User: The target is a bacterial HicB family antitoxin from a type II toxin-antitoxin system.

Target sequence: MNTKYEIVVYWSEGDGCFLAEVPELPKLITDGATRVEALRNAETMIEAYLQTANEAGWSVPEPCGRLAFA

Starting nanobody: QVQLQESGGGLVQAGGSLRVSCAASGRTSGIKVTAWFRQAPGKEREFLAAMLRNGRTHYGDSVRGRFTISRDYAKNSVDLQLDGLRPEDTAVYYCAAALRYGPVGIPATYDYWGQGTQVTVSS

Computed backbone of the complex, before any changes:
């Protein structure tokens, strides 16, 4: 899968797990027991969200393109 | 088995403010996200704001800077402060709760919904 959306993974003490948020799609949040799991779940959620948005006709923000801020 | 009860709606003049509250009861320990939506007649439900268990907040684009979500630990409620109200903010305001993380702006994410509280903004 090729997406250019940024993903931020961090520890949530209250949940006892890692959370992954997508800043460019700020309504997407998922979790995982490890950093890698949270990241993979976020990529899966991005793909599902984009497919749903396409089917429903929602507009979505364009990704950064070149990851200029990395 | 979570029950959500909204309160604080009412009639307010344009430019005014209201605070709506969402009290949760029942088995609330599993709630990951509490959110506010609204629905005006003939429109789809619109995402306003969400509060994650860890305190992080997210806002819908349409309410940019005018609405503030907060947690009241004494009342065990999640409140939405509505400032700078306009007639187009007239709607039923719904509280929702999710037992797992997911897209917070999508109604299908939420497992429990309140009955709604009417907010009416007169010109």
């Amino acid at each position: 899968m090729n997406t250019k959306y940024e993903i931020v993974v961090y520890w949530s003490e209250g949940d006892g797990c890692f959370l992954a948020e997508v800043p460019e799609l700020p309504k997407l949040i998922t979790d995982g027991a490890t950093r890698v799991e949270a990241l993979r779940n976020a990529e899966t959620m991005i793909e599902a969200y984009l497919q749903t948005a396409n089917e429903a006709g929602w507009s979505v923000p364009e990704p950064c393109g070149r990851l200029a801020f990395a | 088995q979570v029950q959500l009860q909204e309160s604080g709606g009412g009639l307010v003049q344009a430019g005014g403010s209201l605070r709506v509250s969402c009290a949760a009861s029942g088995r609330t320990s599993g709630i990951k996200v509490t959110a506010w939506f609204r629905q005006a007649p003939g429109k789809e439900r619109e995402f306003l704001a969400a509060m994650l268990r860890n305190g992080r907040t997210h806002y819908g684009d349409s309410v940019r800077g005018r609405f503030t979500i907060s947690r009241d630990y004494a009342k065990n409620s999640v409140d939405l402060q509505l400032d700078g109200l306009r007639p187009e903010d007239t709607a039923v305001y719904y509280c929702a709760a999710a037992l797992r993380y997911g897209p917070v702006g999508i109604p299908a994410t939420y497992d429990y919904w309140g009955q709604g509280t009417q907010v009416t903004v007169s010109s």

Expert: Every structure and binding outcome here is predicted, and none is measured.

User: Numbering each chain sequentially, is the nanobody double swap p.Leu52His/p.Gly102Leu likely to harm binding?

Expert: Yes, likely harmful. In the starting binder, CDR2 Leu52 rests against target Ile29, while CDR3 Gly102 hydrogen-bonds to that residue, backbone to backbone. The variant has no reliable pose. Added polarity at 52 or bulk at 102 could be responsible, but the two cannot be separated.

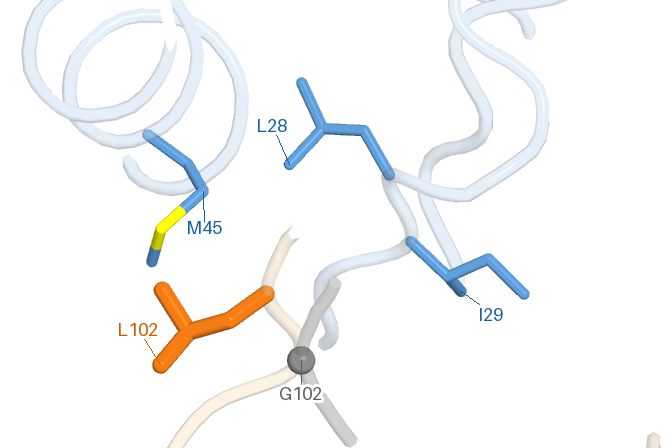
The p.Gly102Leu swap, old residue gray and new orange, with target Leu28, Ile29 and Met45 in blue. Here and below, any dashes link polar atoms that lie close in one sampled model; some don't hold up in repeat predictions, and the text doesn't count them.

User: Should p.Tyr101Lys be considered a downgrade from the running best?

Expert: Yes, a predicted downgrade. Tyr101 in CDR3 hydrogen-bonds to target Asp15 and lies against Asp15, Leu19, Ile29, Thr30 and Asp31. Lysine might seem suited to those acids, but the variant cannot be placed confidently, suggesting that charge cannot replace the ring.

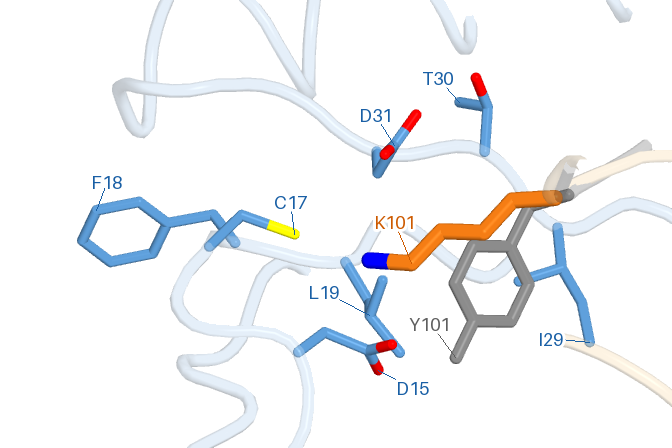
The p.Tyr101Lys variant laid onto the earlier pose, with target Asp15, Leu19, Ile29 and Asp31.

User: Is p.Arg56His likely to strengthen binding?

Expert: No, it probably weakens it. CDR2 Arg56 packs against target Tyr10 and Glu21, hydrogen-bonding to the first and forming a salt bridge with the second. Histidine gives no dependable pose, perhaps because it is shorter and mostly uncharged.

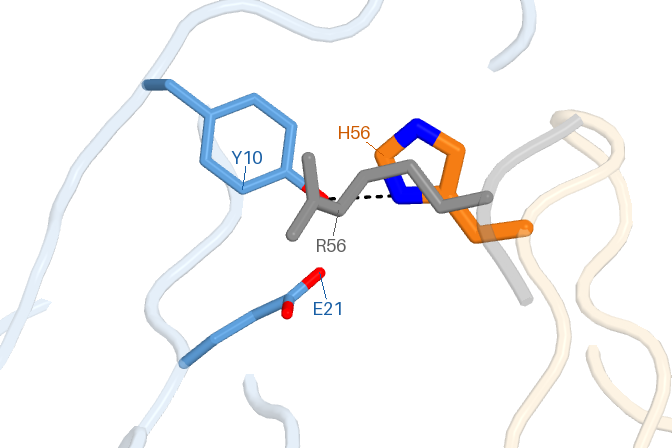
The p.Arg56His swap beside target Tyr10 and Glu21.

User: Describe the predicted binding consequence of p.Pro103Leu.

Expert: Improvement. CDR3 Pro103 touches target Leu28 and Met45, whereas leucine meets Pro26, Leu28 and Tyr49, plausibly reaching further across this hydrophobic patch. Elsewhere, binder Lys32 gains a salt bridge to target Asp31, and binder His58 a hydrogen bond to target Glu21. Binder Phe47 and Tyr101 lose their packing against target Lys27 and Thr30, respectively. The swap is carried forward.

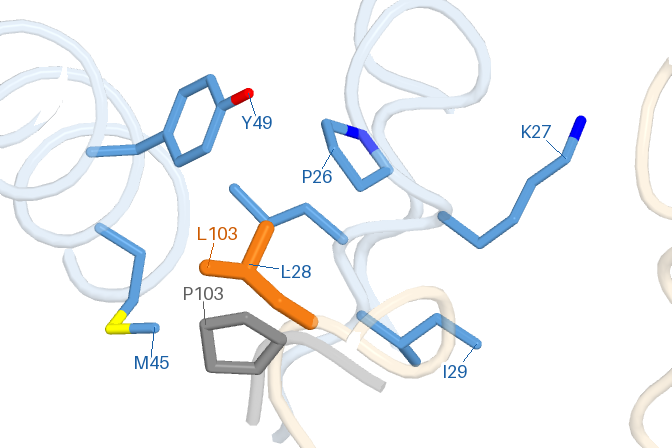
The p.Pro103Leu swap with target Pro26, Leu28, Met45 and Tyr49.

User: In which direction does p.Val104Ile push binding?

Expert: Upward, by prediction, so it joins the running best. Both side chains at this CDR3 position lie against target Lys27 and Ile29, and isoleucine's extra carbon may fill the space better. The backbone bond to target Lys27 stays, while that to Pro26 goes. Binder Phe47 regains target Lys27 and binder Leu103 reaches target Met45, although binder His58 loses its bond to target Glu21.

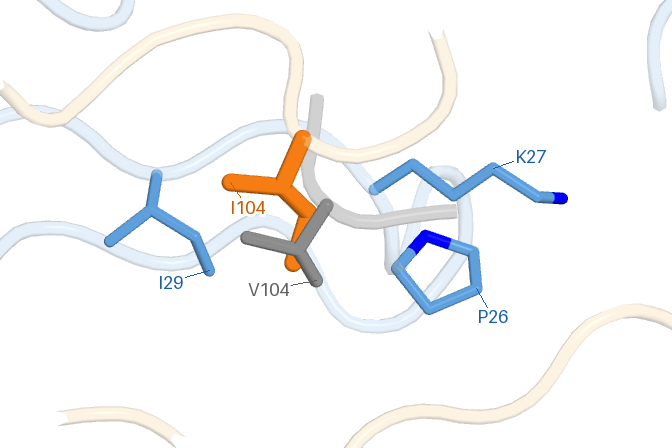
The p.Val104Ile swap with target Pro26, Lys27 and Ile29.

User: In your view, is p.Gly102Asn a gain or a loss for binding?

Expert: Seemingly a loss, as modelled. Asparagine keeps glycine's backbone bond to target Ile29, and binder Ile106 adds a contact with target Thr52, so the contacts do not explain the decline.

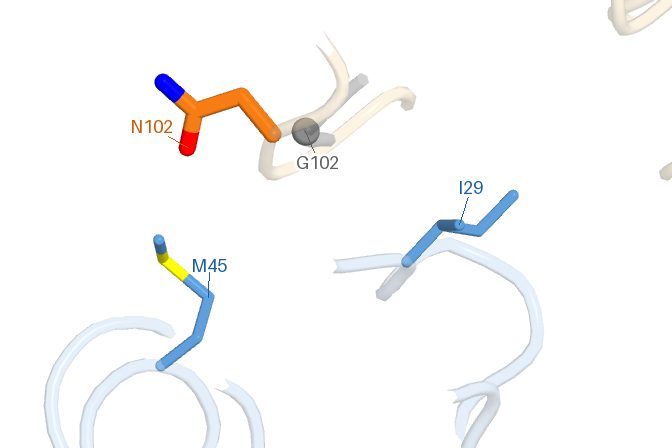
The p.Gly102Asn swap near target Ile29 and Met45.

User: Is p.Arg100Glu/p.Leu103Phe likely to be harmful?

Expert: No, likely beneficial, and both swaps are kept. Phenylalanine retains leucine's contacts with target Leu28, Met45 and Tyr49 and adds Leu25 and Pro26. CDR3 Arg100 has no steady partner, while its glutamate replacement sits near the like-charged target Asp31. Binder Arg64 similarly approaches target Lys27, and binder Ile106 gains target Pro26. Binder Arg56 stops packing against target Glu21, and binder His58 loses its bond to the target's Pro26 backbone. Broader aromatic packing may outweigh these costs, but this round isolates neither swap.

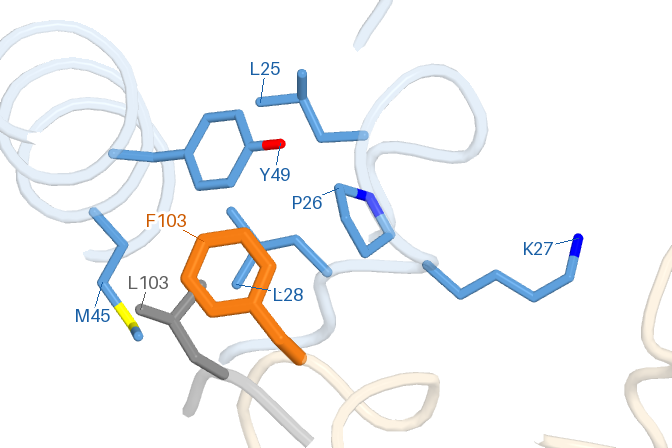
The p.Leu103Phe swap with target Leu25, Pro26, Leu28, Met45 and Tyr49.

User: Does p.Gly102Trp count as a downgrade from the running best?

Expert: Yes, a large predicted downgrade. The backbone bond to target Ile29 survives, and tryptophan adds packing against target Met45. The contacts alone do not account for this, though such a large ring may strain the loop.

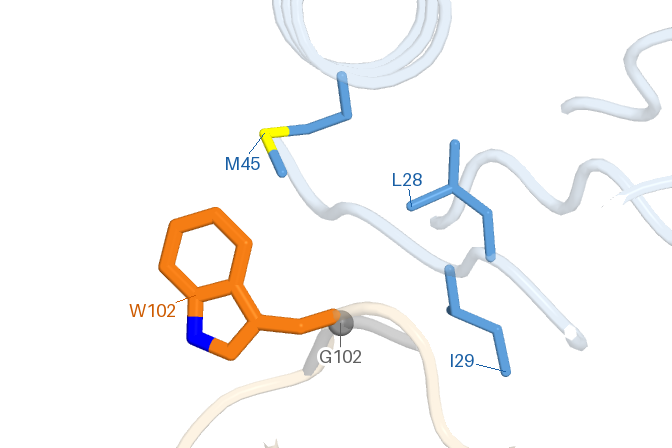
The p.Gly102Trp swap beside target Leu28, Ile29 and Met45.

User: Is p.Phe103Ser likely to strengthen binding?

Expert: No, it probably weakens it greatly. Phenylalanine covers target Leu25, Pro26, Leu28, Met45 and Tyr49, while serine only grazes Lys27, Leu28 and Met45. Binder Ile106 also loses target Pro26. Binder His58 recovers its hydrogen bond, but that apparently cannot make up for an uncovered hydrophobic patch.

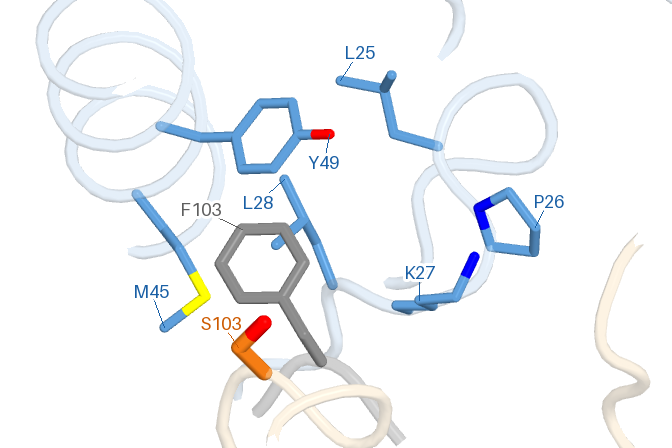
The p.Phe103Ser swap with target Leu25, Pro26, Leu28, Met45 and Tyr49.

User: What is the predicted consequence of p.Gly102Ser/p.Phe103Gly?

Expert: Decline, and a steep one. The original pair supplies the backbone bond to target Ile29 and the ring on the hydrophobic patch; the variant has no trustworthy pose. Losing the ring is a plausible cause, given the previous round, but serine at 102 may contribute.

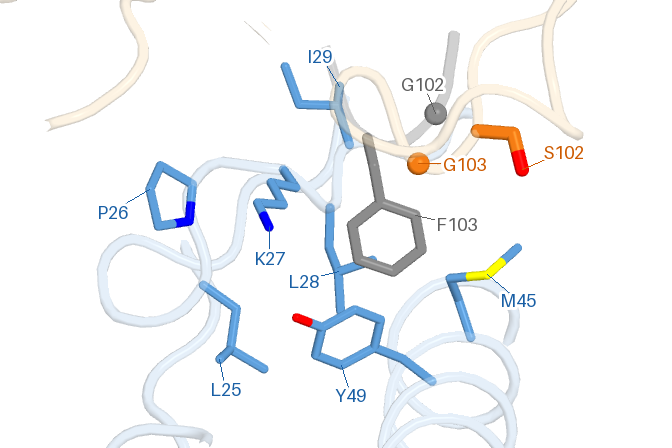
The p.Gly102Ser/p.Phe103Gly swaps with target Leu28, Ile29, Met45 and Tyr49.

User: Which way does p.Gly102Ala push binding?

Expert: Downward, in the prediction. Alanine makes the same backbone bond to target Ile29, so the contacts offer no explanation. Glycine's backbone freedom may help in this version of the binder.

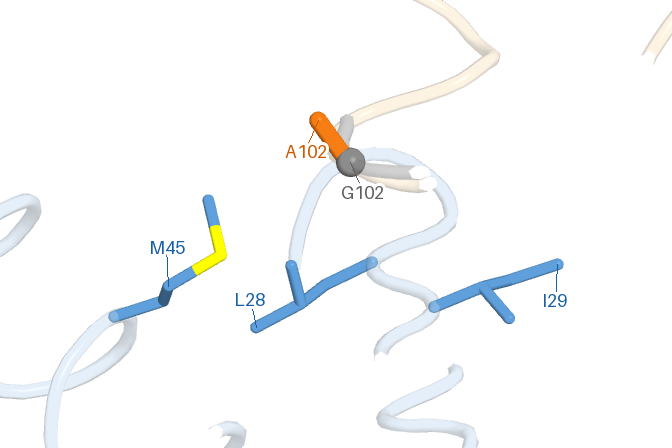
The p.Gly102Ala swap near target Leu28, Ile29 and Met45.

User: Would you call p.Tyr101Asn/p.Ile104Tyr a gain or a loss?

Expert: A heavy predicted loss. Binder Tyr101 and Ile104 both press on target Ile29, and they hydrogen-bond to target Asp15 and Lys27, respectively. With one shrunk and the other enlarged, no convincing pose emerges. Either swap, or both, could be responsible.

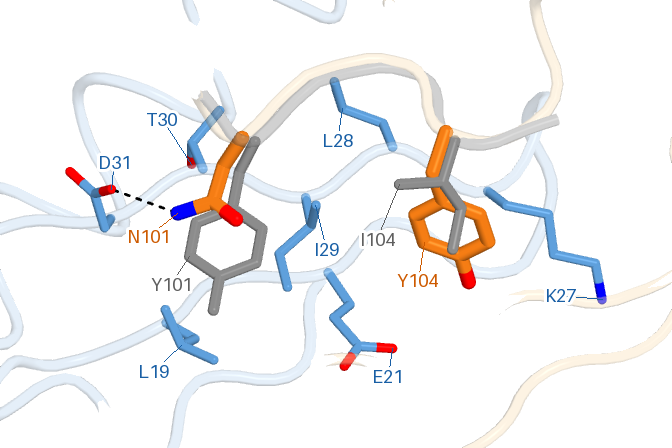
The p.Tyr101Asn/p.Ile104Tyr swaps with target Leu19, Lys27, Ile29 and Asp31.

User: Is p.Tyr101Phe likely to harm binding?

Expert: Yes, likely harmful. The ring still lies against target Asp15, Leu19, Ile29 and Asp31, but without the hydroxyl it cannot hydrogen-bond to Asp15. Since the packing partners are unchanged, that bond appears to matter in its own right.

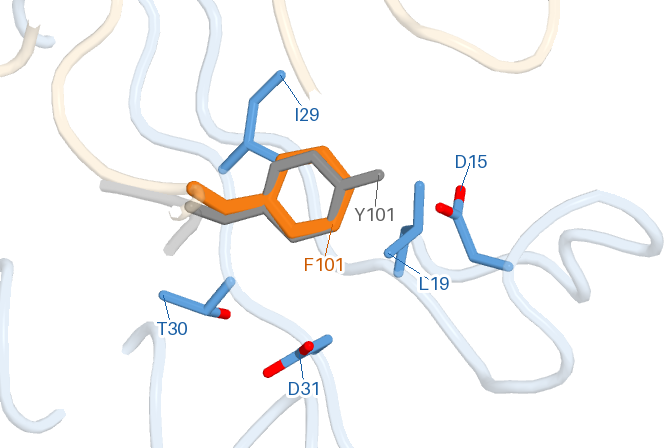
The p.Tyr101Phe swap with target Asp15, Leu19, Ile29 and Asp31.

User: Should we regard p.Tyr101Leu as a downgrade?

Expert: Yes, a severe one is predicted. Leucine touches target Ile29, Thr30 and Asp31 but gives up Leu19 and Asp15, hydrogen bond included. Binder Phe103 and Ile106 also lose target Pro26, although binder His58 bonds to its backbone again. The drop exceeds phenylalanine's, suggesting that the ring's reach matters as well as the hydroxyl.

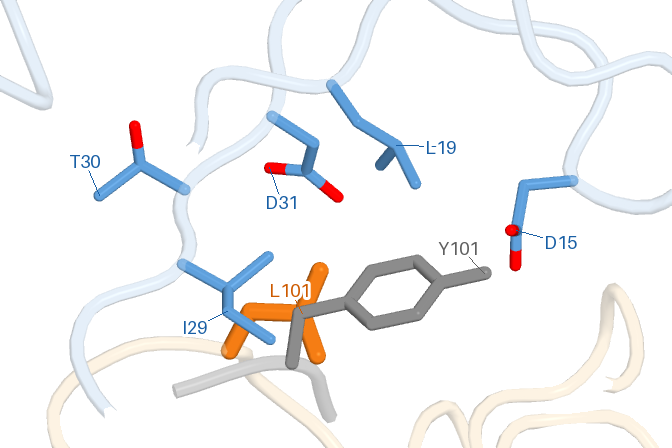
The p.Tyr101Leu swap with target Asp15, Leu19, Ile29, Thr30 and Asp31.

User: Is p.Tyr101His/p.Phe103Leu likely to strengthen binding?

Expert: No, it probably weakens it sharply. Histidine keeps target Ile29 and Asp31 and hydrogen-bonds to the latter, but loses Asp15 and Leu19. Leucine holds only Leu28 and Tyr49 of the target's hydrophobic patch. Both smaller side chains cover less surface, so they may share the blame.

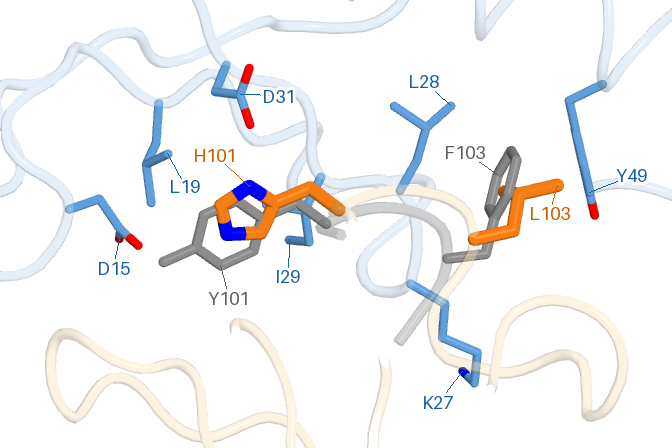
The p.Tyr101His/p.Phe103Leu swaps with target Asp15, Leu28, Ile29, Asp31 and Tyr49.

User: Give a verdict on the predicted effect of p.Tyr59Phe/p.Gly102Asn.

Expert: Improvement. CDR2 Tyr59 only brushes target Lys27, whereas Phe59 makes a backbone hydrogen bond to it. Binder Asn102 preserves glycine's bond to target Ile29. Asparagine alone is unfavorable in an earlier design, so the difference may lie with Phe59 or the intervening swaps at 100 and 103. Neither new swap is isolated here, and both enter the running best.

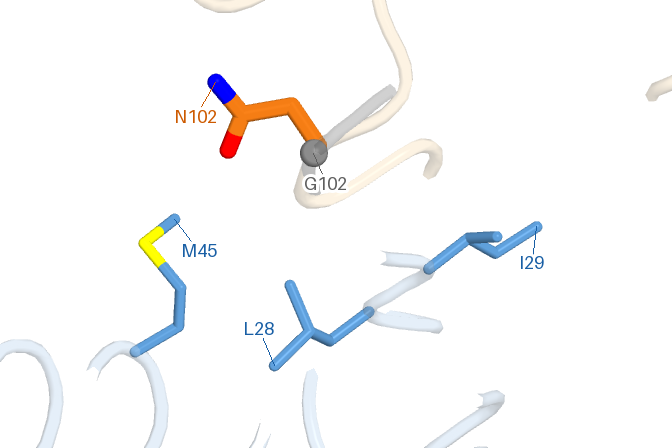
The p.Gly102Asn swap with target Leu28, Ile29 and Met45.

User: In which direction does p.Phe103Ser/p.Ile104Ala move binding?

Expert: Far downward, as computed. Binder Phe103 covers target Pro26, Leu28, Met45 and Tyr49, and binder Ile104 covers target Lys27 and Ile29. Trimming both leaves the pose uncertain, probably because so much nonpolar surface disappears.

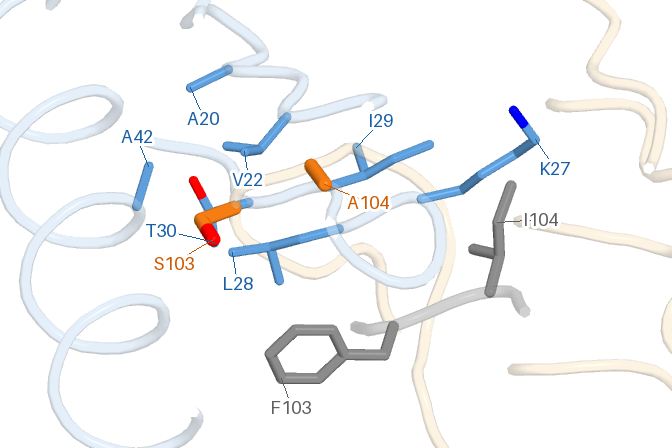
The p.Phe103Ser/p.Ile104Ala variant laid onto the earlier pose, with target Lys27, Leu28 and Ile29.

User: Is p.Ile104Asp a gain or a loss, in your view?

Expert: A large loss, by prediction. Isoleucine makes backbone bonds to target Pro26 and Lys27 and nestles against Lys27 and Ile29. Aspartate could in principle pair with the lysine, yet it yields no reliable pose. The site seems to favor nonpolar packing, where burying a charge would be costly.

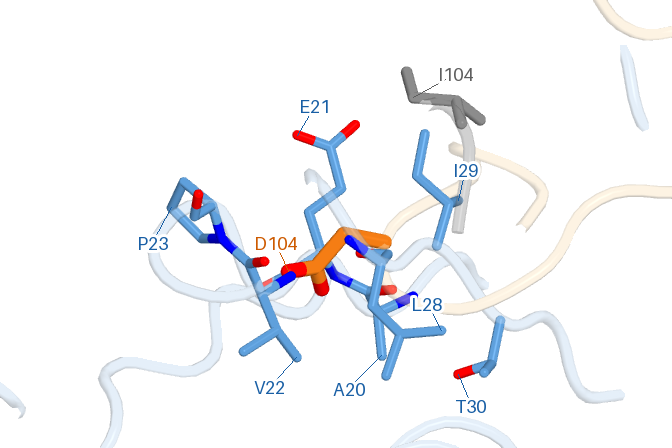
The p.Ile104Asp variant laid onto the earlier pose, with target Glu21, Leu28 and Ile29.

User: Is p.Gly105Ala/p.Ala108Glu likely to be harmful?

Expert: No, likely neutral, so the running best stands. In CDR3, Ala105 keeps glycine's backbone bond to target Pro26 and adds packing against Pro26 and Lys27, while binder Phe103 regains target Leu25. Binder position 108 has no steady contact either way. The extra packing brings no evident net benefit.

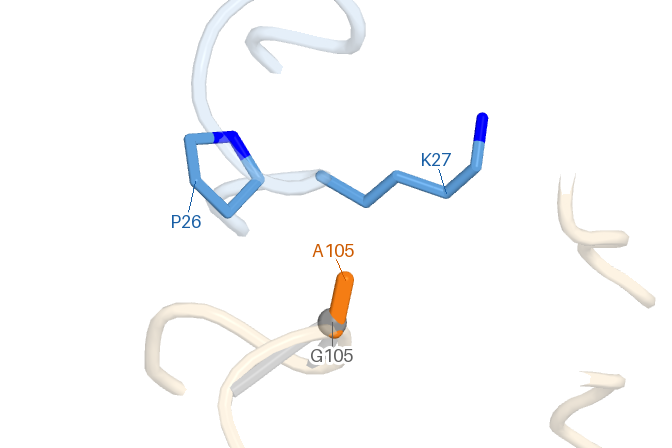
The p.Gly105Ala swap beside target Pro26 and Lys27.

User: Which design is best overall?

Expert: The one carrying p.Tyr59Phe/p.Arg100Glu/p.Gly102Asn/p.Pro103Phe/p.Val104Ile. It is predicted to be far better than the start, with a confidently modelled interface.

Final sequence: QVQLQESGGGLVQAGGSLRVSCAASGRTSGIKVTAWFRQAPGKEREFLAAMLRNGRTHFGDSVRGRFTISRDYAKNSVDLQLDGLRPEDTAVYYCAAALEYNFIGIPATYDYWGQGTQVTVSS

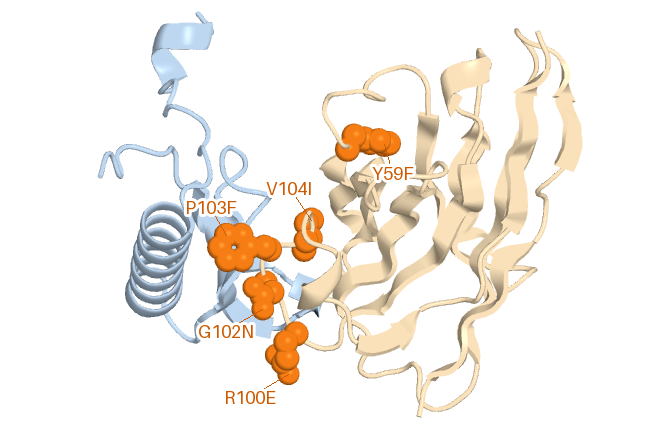
The whole final complex, target pale blue and binder pale orange, with side chains that differ from the start as orange spheres.

User: What does this target want from a binder?

Expert: The predictions favor a CDR3 whose backbone bonds to target Pro26, Lys27 and Ile29 while presenting three side chains. Binder position 101 wants tyrosine, with its ring on target Leu19 and Ile29 and its hydroxyl at Asp15. Position 103 wants a large hydrophobic group, such as phenylalanine, over target Pro26, Leu28, Met45 and Tyr49. Position 104 favors isoleucine against target Lys27 and Ile29.

Around that core, they favor keeping binder Arg56 at target Tyr10 and Glu21. Binder Lys32 and Arg53 form salt bridges to target Asp31 and Asp15, though no swap tests them.

They argue against replacing binder Tyr101, putting small or polar residues at 103, or placing an acid at 104. Position 102 calls for caution: tryptophan fares badly, even alanine loses ground, and asparagine is favored only alongside other swaps.